# A nanobody on the helix and strand edge of a putative Se/S carrier protein

The surface covered by this nanobody comprised a helix bearing both acidic and basic side chains, the edge of a neighbouring strand, and a hydrophobic patch between them. It belonged to a putative Se/S carrier protein-like domain-containing protein from Eubacteriales.

Target sequence: MKKTVFVFGTLTYTQRGREALRRRGILTKIIRTPVQYRNGSCGYSLLVINRVDESVEILRAMNIPVQGVYPADLE

Starting nanobody: QVQLVESGGGLVQAGGSLRLSCAASGLGSYYPFMGWFRQAPGKEREFVAAITRLGSADYADSVKGRFTISRDNSKNTQYLQMNSLKPEDTAVYYCAATSNFNPTIAGNIQYWGQGTQVTVSS

Computed backbone of the complex, before any changes:
Amino acid sequence: MKKTVFVFGTLTYTQRGREALRRRGILTKIIRTPVQYRNGSCGYSLLVINRVDESVEILRAMNIPVQGVYPADLE
Amino acid sequence: QVQLVESGGGLVQAGGSLRLSCAASGLGSYYPFMGWFRQAPGKEREFVAAITRLGSADYADSVKGRFTISRDNSKNTQYLQMNSLKPEDTAVYYCAATSNFNPTIAGNIQYWGQGTQVTVSS
Repeated sequence: MKKTVFVFGTLTYTQRGREALRRRGILTKIIRTPVQYRNGSCGYSLLVINRVDESVEILRAMNIPVQGVYPADLE
Repeated sequence: QVQLVESGGGLVQAGGSLRLSCAASGLGSYYPFMGWFRQAPGKEREFVAAITRLGSADYADSVKGRFTISRDNSKNTQYLQMNSLKPEDTAVYYCAATSNFNPTIAGNIQYWGQGTQVTVSS
């Protein structure tokens, strides 16, 4: 199963994202955004290993600012 | 390489319908959003519709109730059903795909198709 990284701009938004997903039974880990996805900004990310499509829906519905969603292990 | 190939554009009378398709290839990354933008002559490219992998859709106000976006993830293909077409819908329609969480802004789109012309005659 491919791991997916949800990139956020701040630790606060990352923590809100984790809590929102946790309440729906989706467990995630906060990590520093991988260097290939920082692109001039510093940030924090959630590592999500299952129910990725549902995680997108939840974070959108709660208006939590996510910058983007990328694979955890590129190439 | 990523390629987005649109089809289904053409000439249609006002009040008519068209269905656009966009097939994606080379999408090795997860792309939560696919969508459509359009550009009429002399105007900026504008958002039309976007859809998530689970089918949640957003529409521009000008097309709500007339256009329906859908997505078949097994084929990496999205569709735009356009009903009750009006002359002001005349534009080049561009397929779009992105990992960015705000797909309604053209600057956030990572991949574009070459566009398909839709012309609505009165």

All structures and binding effects described here came from prediction, and none was measured. Numbering runs sequentially along each chain and follows no antibody scheme. Each variant was compared with its parent, the best design up to that point.

## The helix face and the patch beside it

T52S/L54F, in CDR2, ranked far lower than the starting design. The binder's Thr52 had hydrogen-bonded to the target's Glu57 and rested against Arg60, while Leu54 lay across Asp53, Glu54 and Glu57 on the same helix. The variant could not be placed reliably. Either the lost threonine methyl group or the bulkier ring may have spoiled the fit.

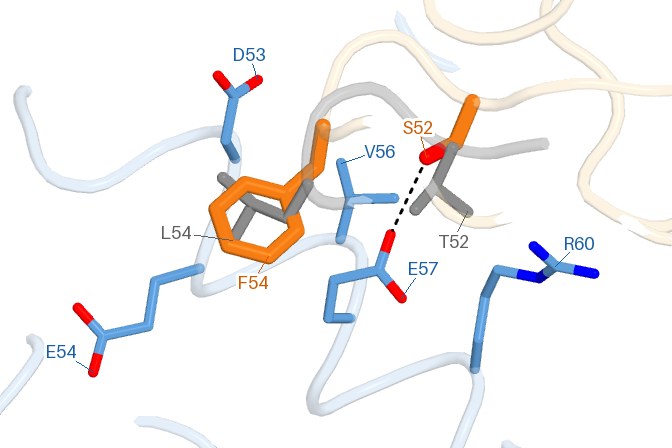
T52S/L54F near the target's Asp53, Glu54, Glu57 and Arg60, with old side chains gray, new ones orange and target residues blue. Throughout, dashed lines are the polar contacts of just the one model drawn; the text follows the consensus of the predictions, so the two can differ.

The CDR3 replacement F101W was predicted to bind more tightly and became the parent. Phe101 had touched the target's Val56, Arg60, Val66 and Val69, with a backbone hydrogen bond to Gln67. Tryptophan kept all of these and extended to Leu59 and Gln67, probably because its larger ring filled the hydrophobic patch better. Nearby, the binder's Phe33 took over from Pro32 against the target's Val56, and Asn100 gained a hydrogen bond to the target's Tyr70.

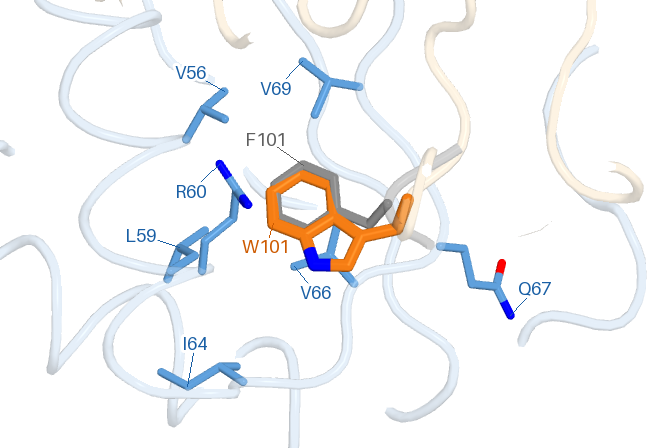
F101W among the target's Val56, Leu59, Arg60, Val66, Gln67 and Val69.

By the model, T52H/L54I was far less likely to bind. No dependable arrangement emerged to replace the parent's CDR2 contacts with the target's helix. Histidine is larger than threonine, and isoleucine branches closer to the backbone than leucine, so either could have been a poor steric match.

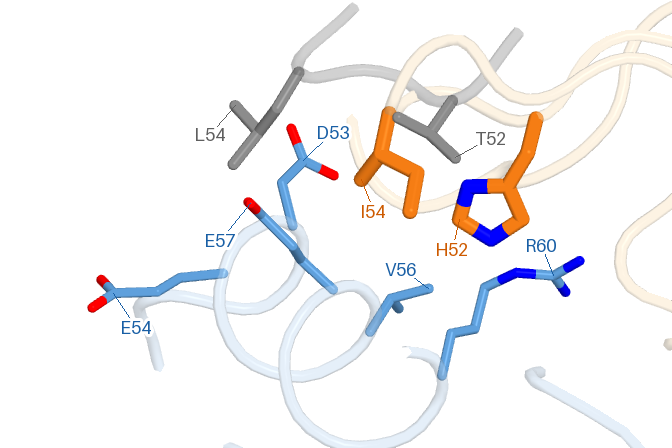
T52H/L54I beside the target's Asp53, Glu54, Glu57 and Arg60.

L54D alone ranked far lower, and its position on the target was uncertain. The replacement put a carboxylate where leucine had covered the target's Asp53, Glu54 and Glu57, making repulsion plausible. Acidic side chains also have nonpolar stems, which leucine could shield without adding charge.

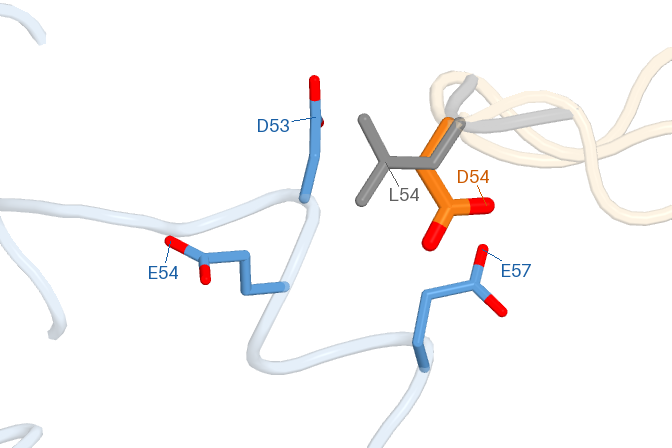
L54D laid onto the earlier design's pose, beside the target's Asp53, Glu54 and Glu57.

F33D, in CDR1, was predicted to bind far more weakly. Phe33 had lain against the target's Val56 and Arg60, and the aspartate variant yielded no trustworthy complex. Although aspartate can pair with arginine, the broad nonpolar face of the ring appeared more useful here.

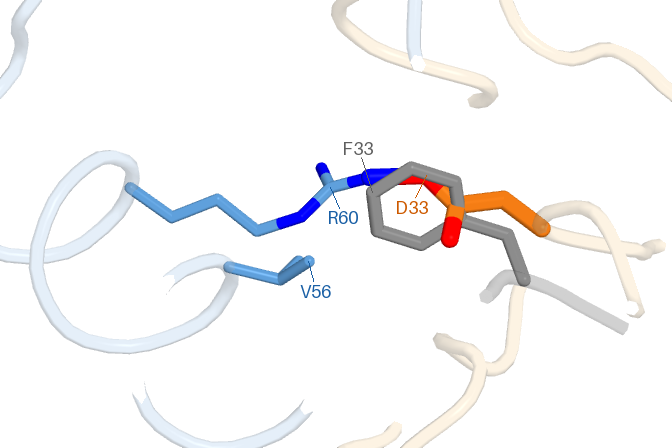
F33D next to the target's Val56 and Arg60.

T52I/L54F also fell far below the parent in rank and lacked a reliable placement. Isoleucine removed the hydroxyl with which Thr52 could bond to the target's Glu57, while phenylalanine enlarged position 54. Their effects could not be separated, but no variant that altered Leu54 had held its place on the helix.

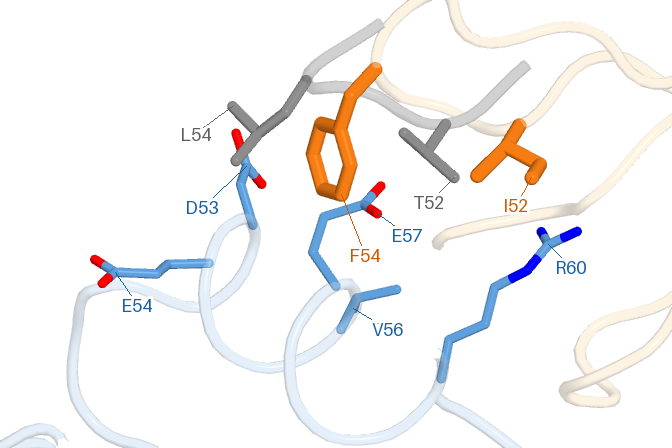
T52I/L54F facing the target's Asp53, Glu54, Glu57 and Arg60.

## The charged flanks and the strand edge

D58S/S99N, spanning CDR2 and CDR3, left the rank essentially unchanged and was not carried forward. Ser58 gave up the salt bridge to the target's Arg60. Asn99 preserved serine's hydrogen bonds to the backbone of the target's Val69 and its contact with Tyr70. Among other shifts, the binder's Trp101 reached the target's Phe6 and bonded to Arg60 through the backbone. The salt bridge was either dispensable or compensated.

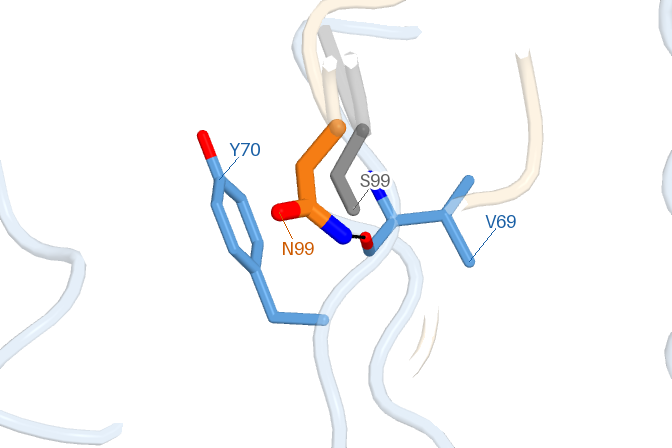
S99N beside the target's Val69 and Tyr70.

With R53Y in CDR2, the design became far less likely to bind, by the model. Tyrosine still touched the target's Asp53 but could not reproduce arginine's salt bridge. Contact alone evidently fell short, suggesting that a positive charge mattered at this acidic end of the helix.

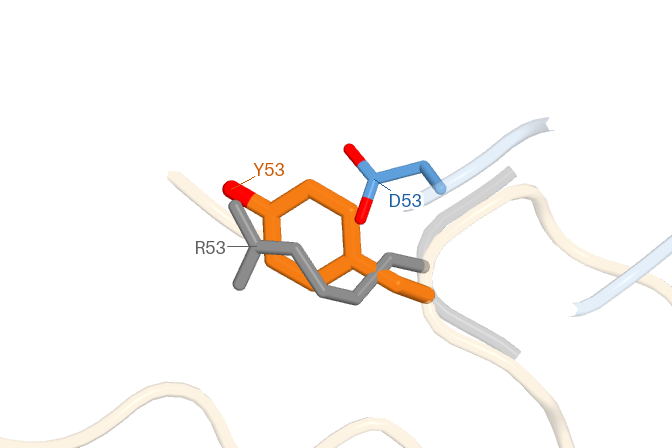
R53Y against the target's Asp53.

Y30D/N100W ranked far lower. In CDR1, Tyr30 had covered the target's Val52 and Val69 and hydrogen-bonded to Asp53, whereas aspartate only grazed Lys2. In CDR3, Trp100 leaned on the target's Tyr70 without asparagine's hydrogen bond. Stripping aromatic cover from the valines was a plausible cause, though neither replacement was tested alone.

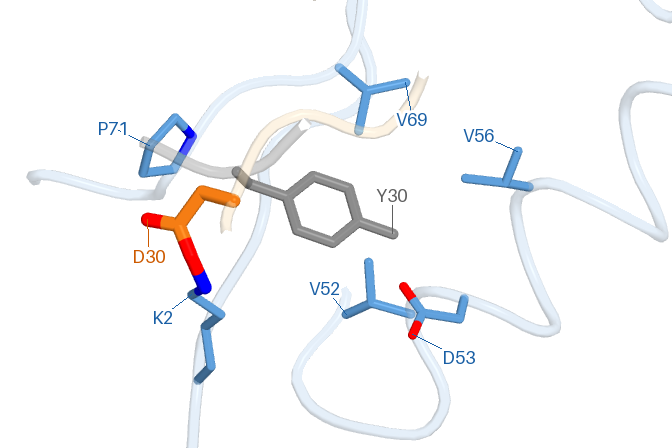
Y30D near the target's Lys2, Val52, Asp53 and Val69.

Predicted binding was far weaker for F33I/S56I, which found no credible position on the target. It removed both the CDR1 ring lying against the target's Val56 and Arg60 and the CDR2 hydroxyl bonded to Glu57. Hydrophobicity alone may have been insufficient at position 33, but the loss at 56 could equally have been responsible.

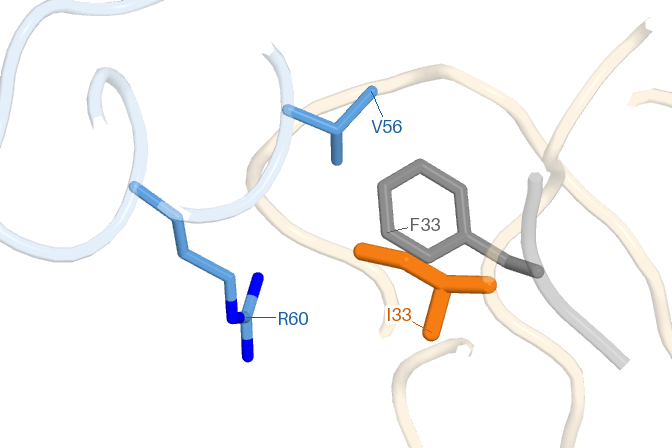
F33I beside the target's Val56 and Arg60.

## The rim around the target's Tyr70 and Pro71

S29W/S99R ranked higher and became the new parent. Ser29 in CDR1 had made no lasting contact in the preceding design, while tryptophan spread over the target's Lys2, Thr4, Tyr70 and Pro71. Arg99 lost one hydrogen bond to the target's Val69 but kept the backbone pairing, reached Pro71 and formed a salt bridge with Glu75. The binder's Trp101 also met the target's Phe6. Both larger residues engaged more of the rim, so either could have contributed.

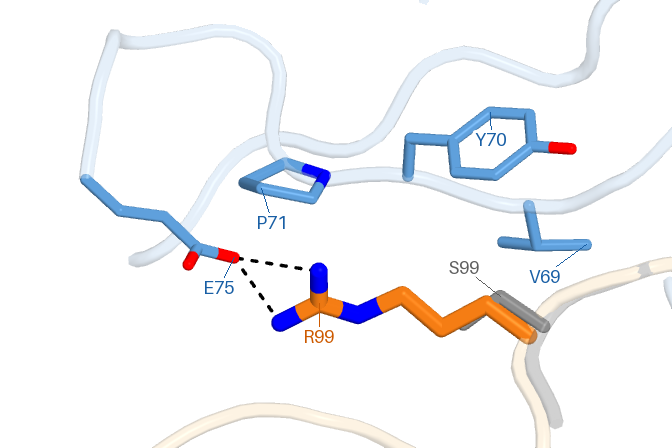
S99R with the target's Val69, Tyr70, Pro71 and Glu75.

A57T/D58E, in CDR2, made no appreciable difference to predicted binding, and the parent was retained. Position 57 stayed clear of the target with either side chain, and Glu58 maintained the salt bridge to the target's Arg60. A backbone hydrogen bond from the binder's Gly28 to the target's Lys2 disappeared without evident cost.

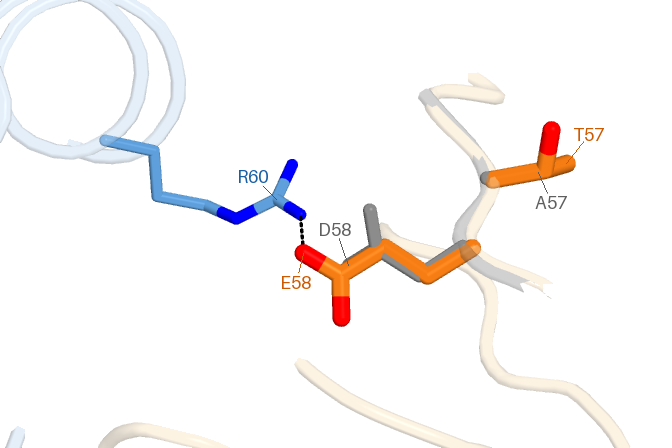
A57T/D58E near the target's Arg60.

G28E/N100A was predicted to bind more weakly. Glu28 in CDR1 lost glycine's backbone bond to the target's Lys2 and gained nothing in return. Ala100 could not hydrogen-bond to the target's Tyr70 and merely brushed Gln67 and Gly68, while the binder's Trp101 lost touch with Gly68. Reduced loop flexibility or the missing polar contacts could explain the decline.

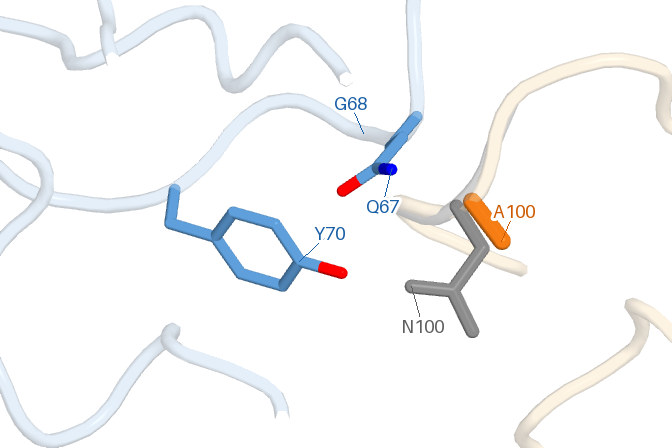
N100A near the target's Gln67, Gly68 and Tyr70.

On its own, R99N ranked lower. Asparagine restored the additional hydrogen bond to the target's Val69 but forfeited the Glu75 salt bridge and the Pro71 contact, and the binder's Trp101 no longer met the target's Phe6. In this parent, arginine's reach and charge seemed worth more than the recovered bond.

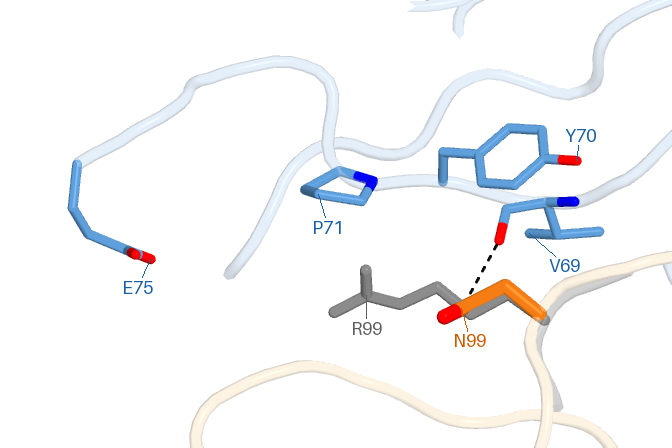
R99N alongside the target's Val69, Tyr70, Pro71 and Glu75.

The model judged G28L/R99L less likely to bind. Leu28 made no persistent contact. Leu99 kept the backbone pairing with the target's Val69 and still touched Tyr70, but lost Pro71 and Glu75. In CDR1, Trp29 slipped off the target's Tyr70 and Tyr30 off Asp53, suggesting that a disturbed loop compounded the lost charge.

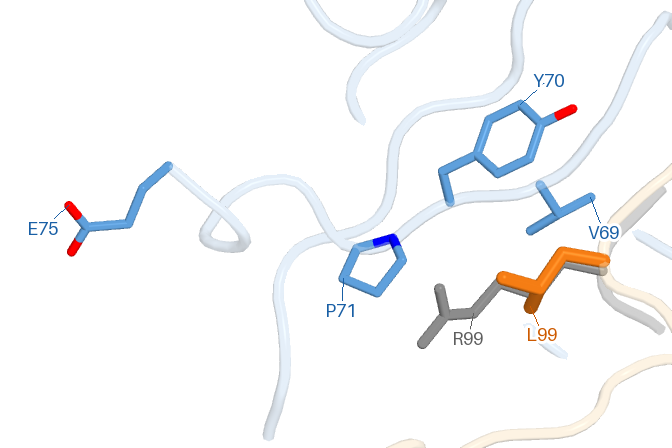
R99L alongside the target's Val69, Tyr70, Pro71 and Glu75.

## The hydrophobic patch and its borders

W101V ranked far lower. Tryptophan had spanned the target's Phe6, the helix at Val56, Leu59 and Arg60, and the stretch from Val66 to Val69. Valine reached only Val66, and the backbone bond to Gln67 vanished. The binder's residues 28, 99 and 100 lost contacts too. Together with F101W, this suggested that a large ring here steadied the surrounding interface.

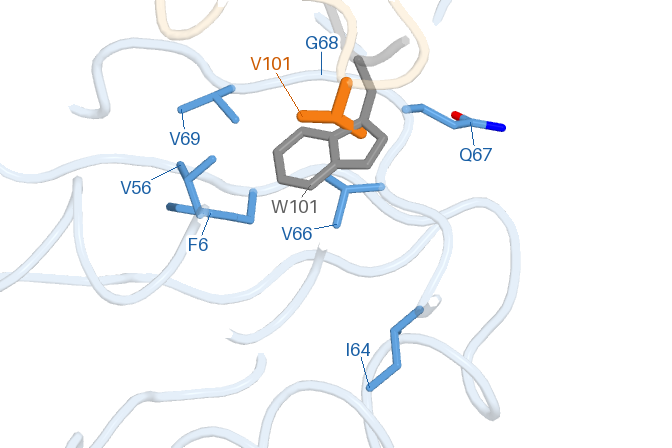
W101V among the target's Phe6, Val56, Val66, Gln67 and Val69.

D58E alone ranked level with the parent and was not adopted. The longer acid again paired with the target's Arg60, and the binder's Trp29 lost its contact with the target's Thr4 at no apparent cost. Arginine's flexibility probably accommodated either length.

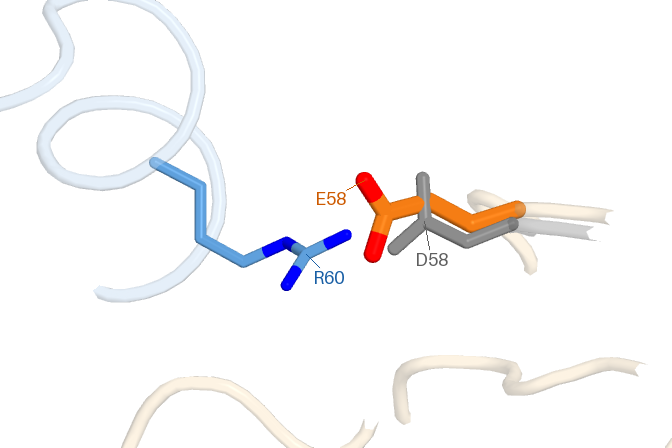
D58E opposite the target's Arg60.

For G28F/N100W, predicted binding was weaker. Phe28 did not engage the target, whereas Trp100 retained a hydrogen bond to its Tyr70. The binder's Arg99 gained contact with the target's Val69, but Trp29 left Thr4 and Tyr70, and Tyr30 left Asp53. This resembled the CDR1 disturbance seen with Leu28, although Gly28 was never replaced alone.

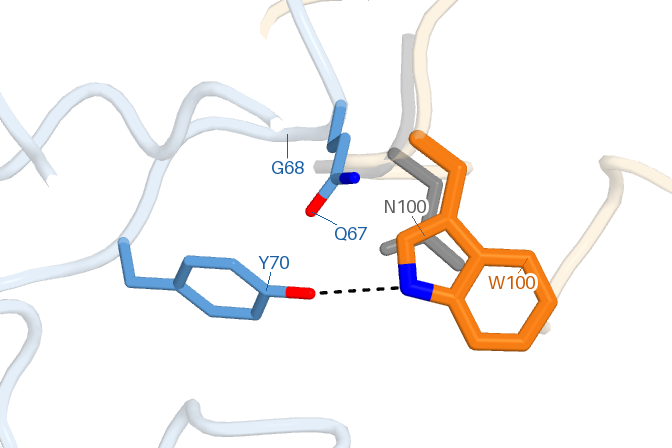
N100W near the target's Gln67, Gly68 and Tyr70.

P32V/R99N was predicted to bind more tightly and was carried forward. In CDR1, Pro32 had touched the target's Val69, and valine reached Val56 as well. Asn99 bonded to the Val69 backbone but gave up Tyr70, Pro71 and Glu75. CDR1 also resettled: Gly28 released the target's Lys2, Trp29 left Tyr70 for Val52 and hydrogen-bonded to Thr4, and Tyr30 moved against Tyr70. Because R99N alone had lowered the rank of the same parent, the gain pointed to Val32, probably through better nonpolar packing or a freer backbone.

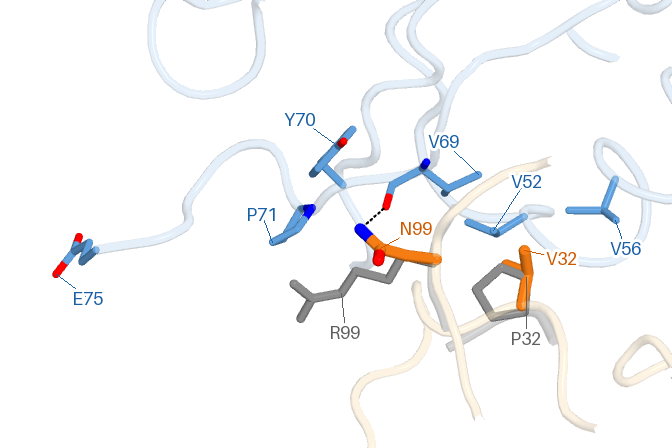
P32V/R99N with the target's Val52, Val56, Val69, Tyr70, Pro71 and Glu75.

## The interface as a whole

The best design overall carried S29W/P32V/S99N/F101W. It ranked far higher than the start, and its interface was predicted with confidence.

Final nanobody: QVQLVESGGGLVQAGGSLRLSCAASGLGWYYVFMGWFRQAPGKEREFVAAITRLGSADYADSVKGRFTISRDNSKNTQYLQMNSLKPEDTAVYYCAATNNWNPTIAGNIQYWGQGTQVTVSS

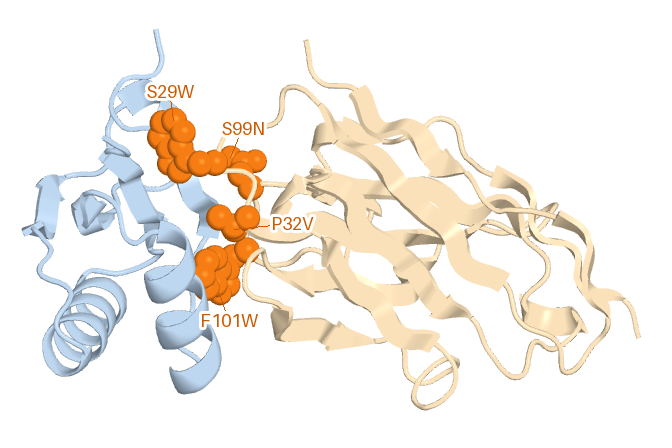
The final complex, with the target pale blue, the binder pale orange and side chains that differ from the start as orange spheres.

The predictions favored a large aromatic anchor at binder position 101, with tryptophan best of those tried, filling the patch around the target's Val56, Leu59, Val66 and Val69. Val32 and Phe33 supplied nonpolar surface beside it. Trp29 and Tyr30 covered the rim around the target's Pro71, though neither was tested in isolation. Along the strand edge, binder positions 99 and 101 paired with the target's backbone at Val69 and Gln67. Arginine outranked asparagine at 99 with Pro32 present and was not tried with Val32.

On the helix, the predictions favored keeping the binder's Arg53 opposite the target's Asp53, uncharged Leu54 over the acidic side chains, and the small hydroxyl residues Thr52 and Ser56 beside the target's Glu57, the last two on evidence from combined replacements only. Binder position 58 was permissive. The changes to avoid were a small side chain at 101, aspartate at 33 or 54, loss of the positive charge at 53 and, less certainly, aspartate at 30 or a bulky replacement for Gly28.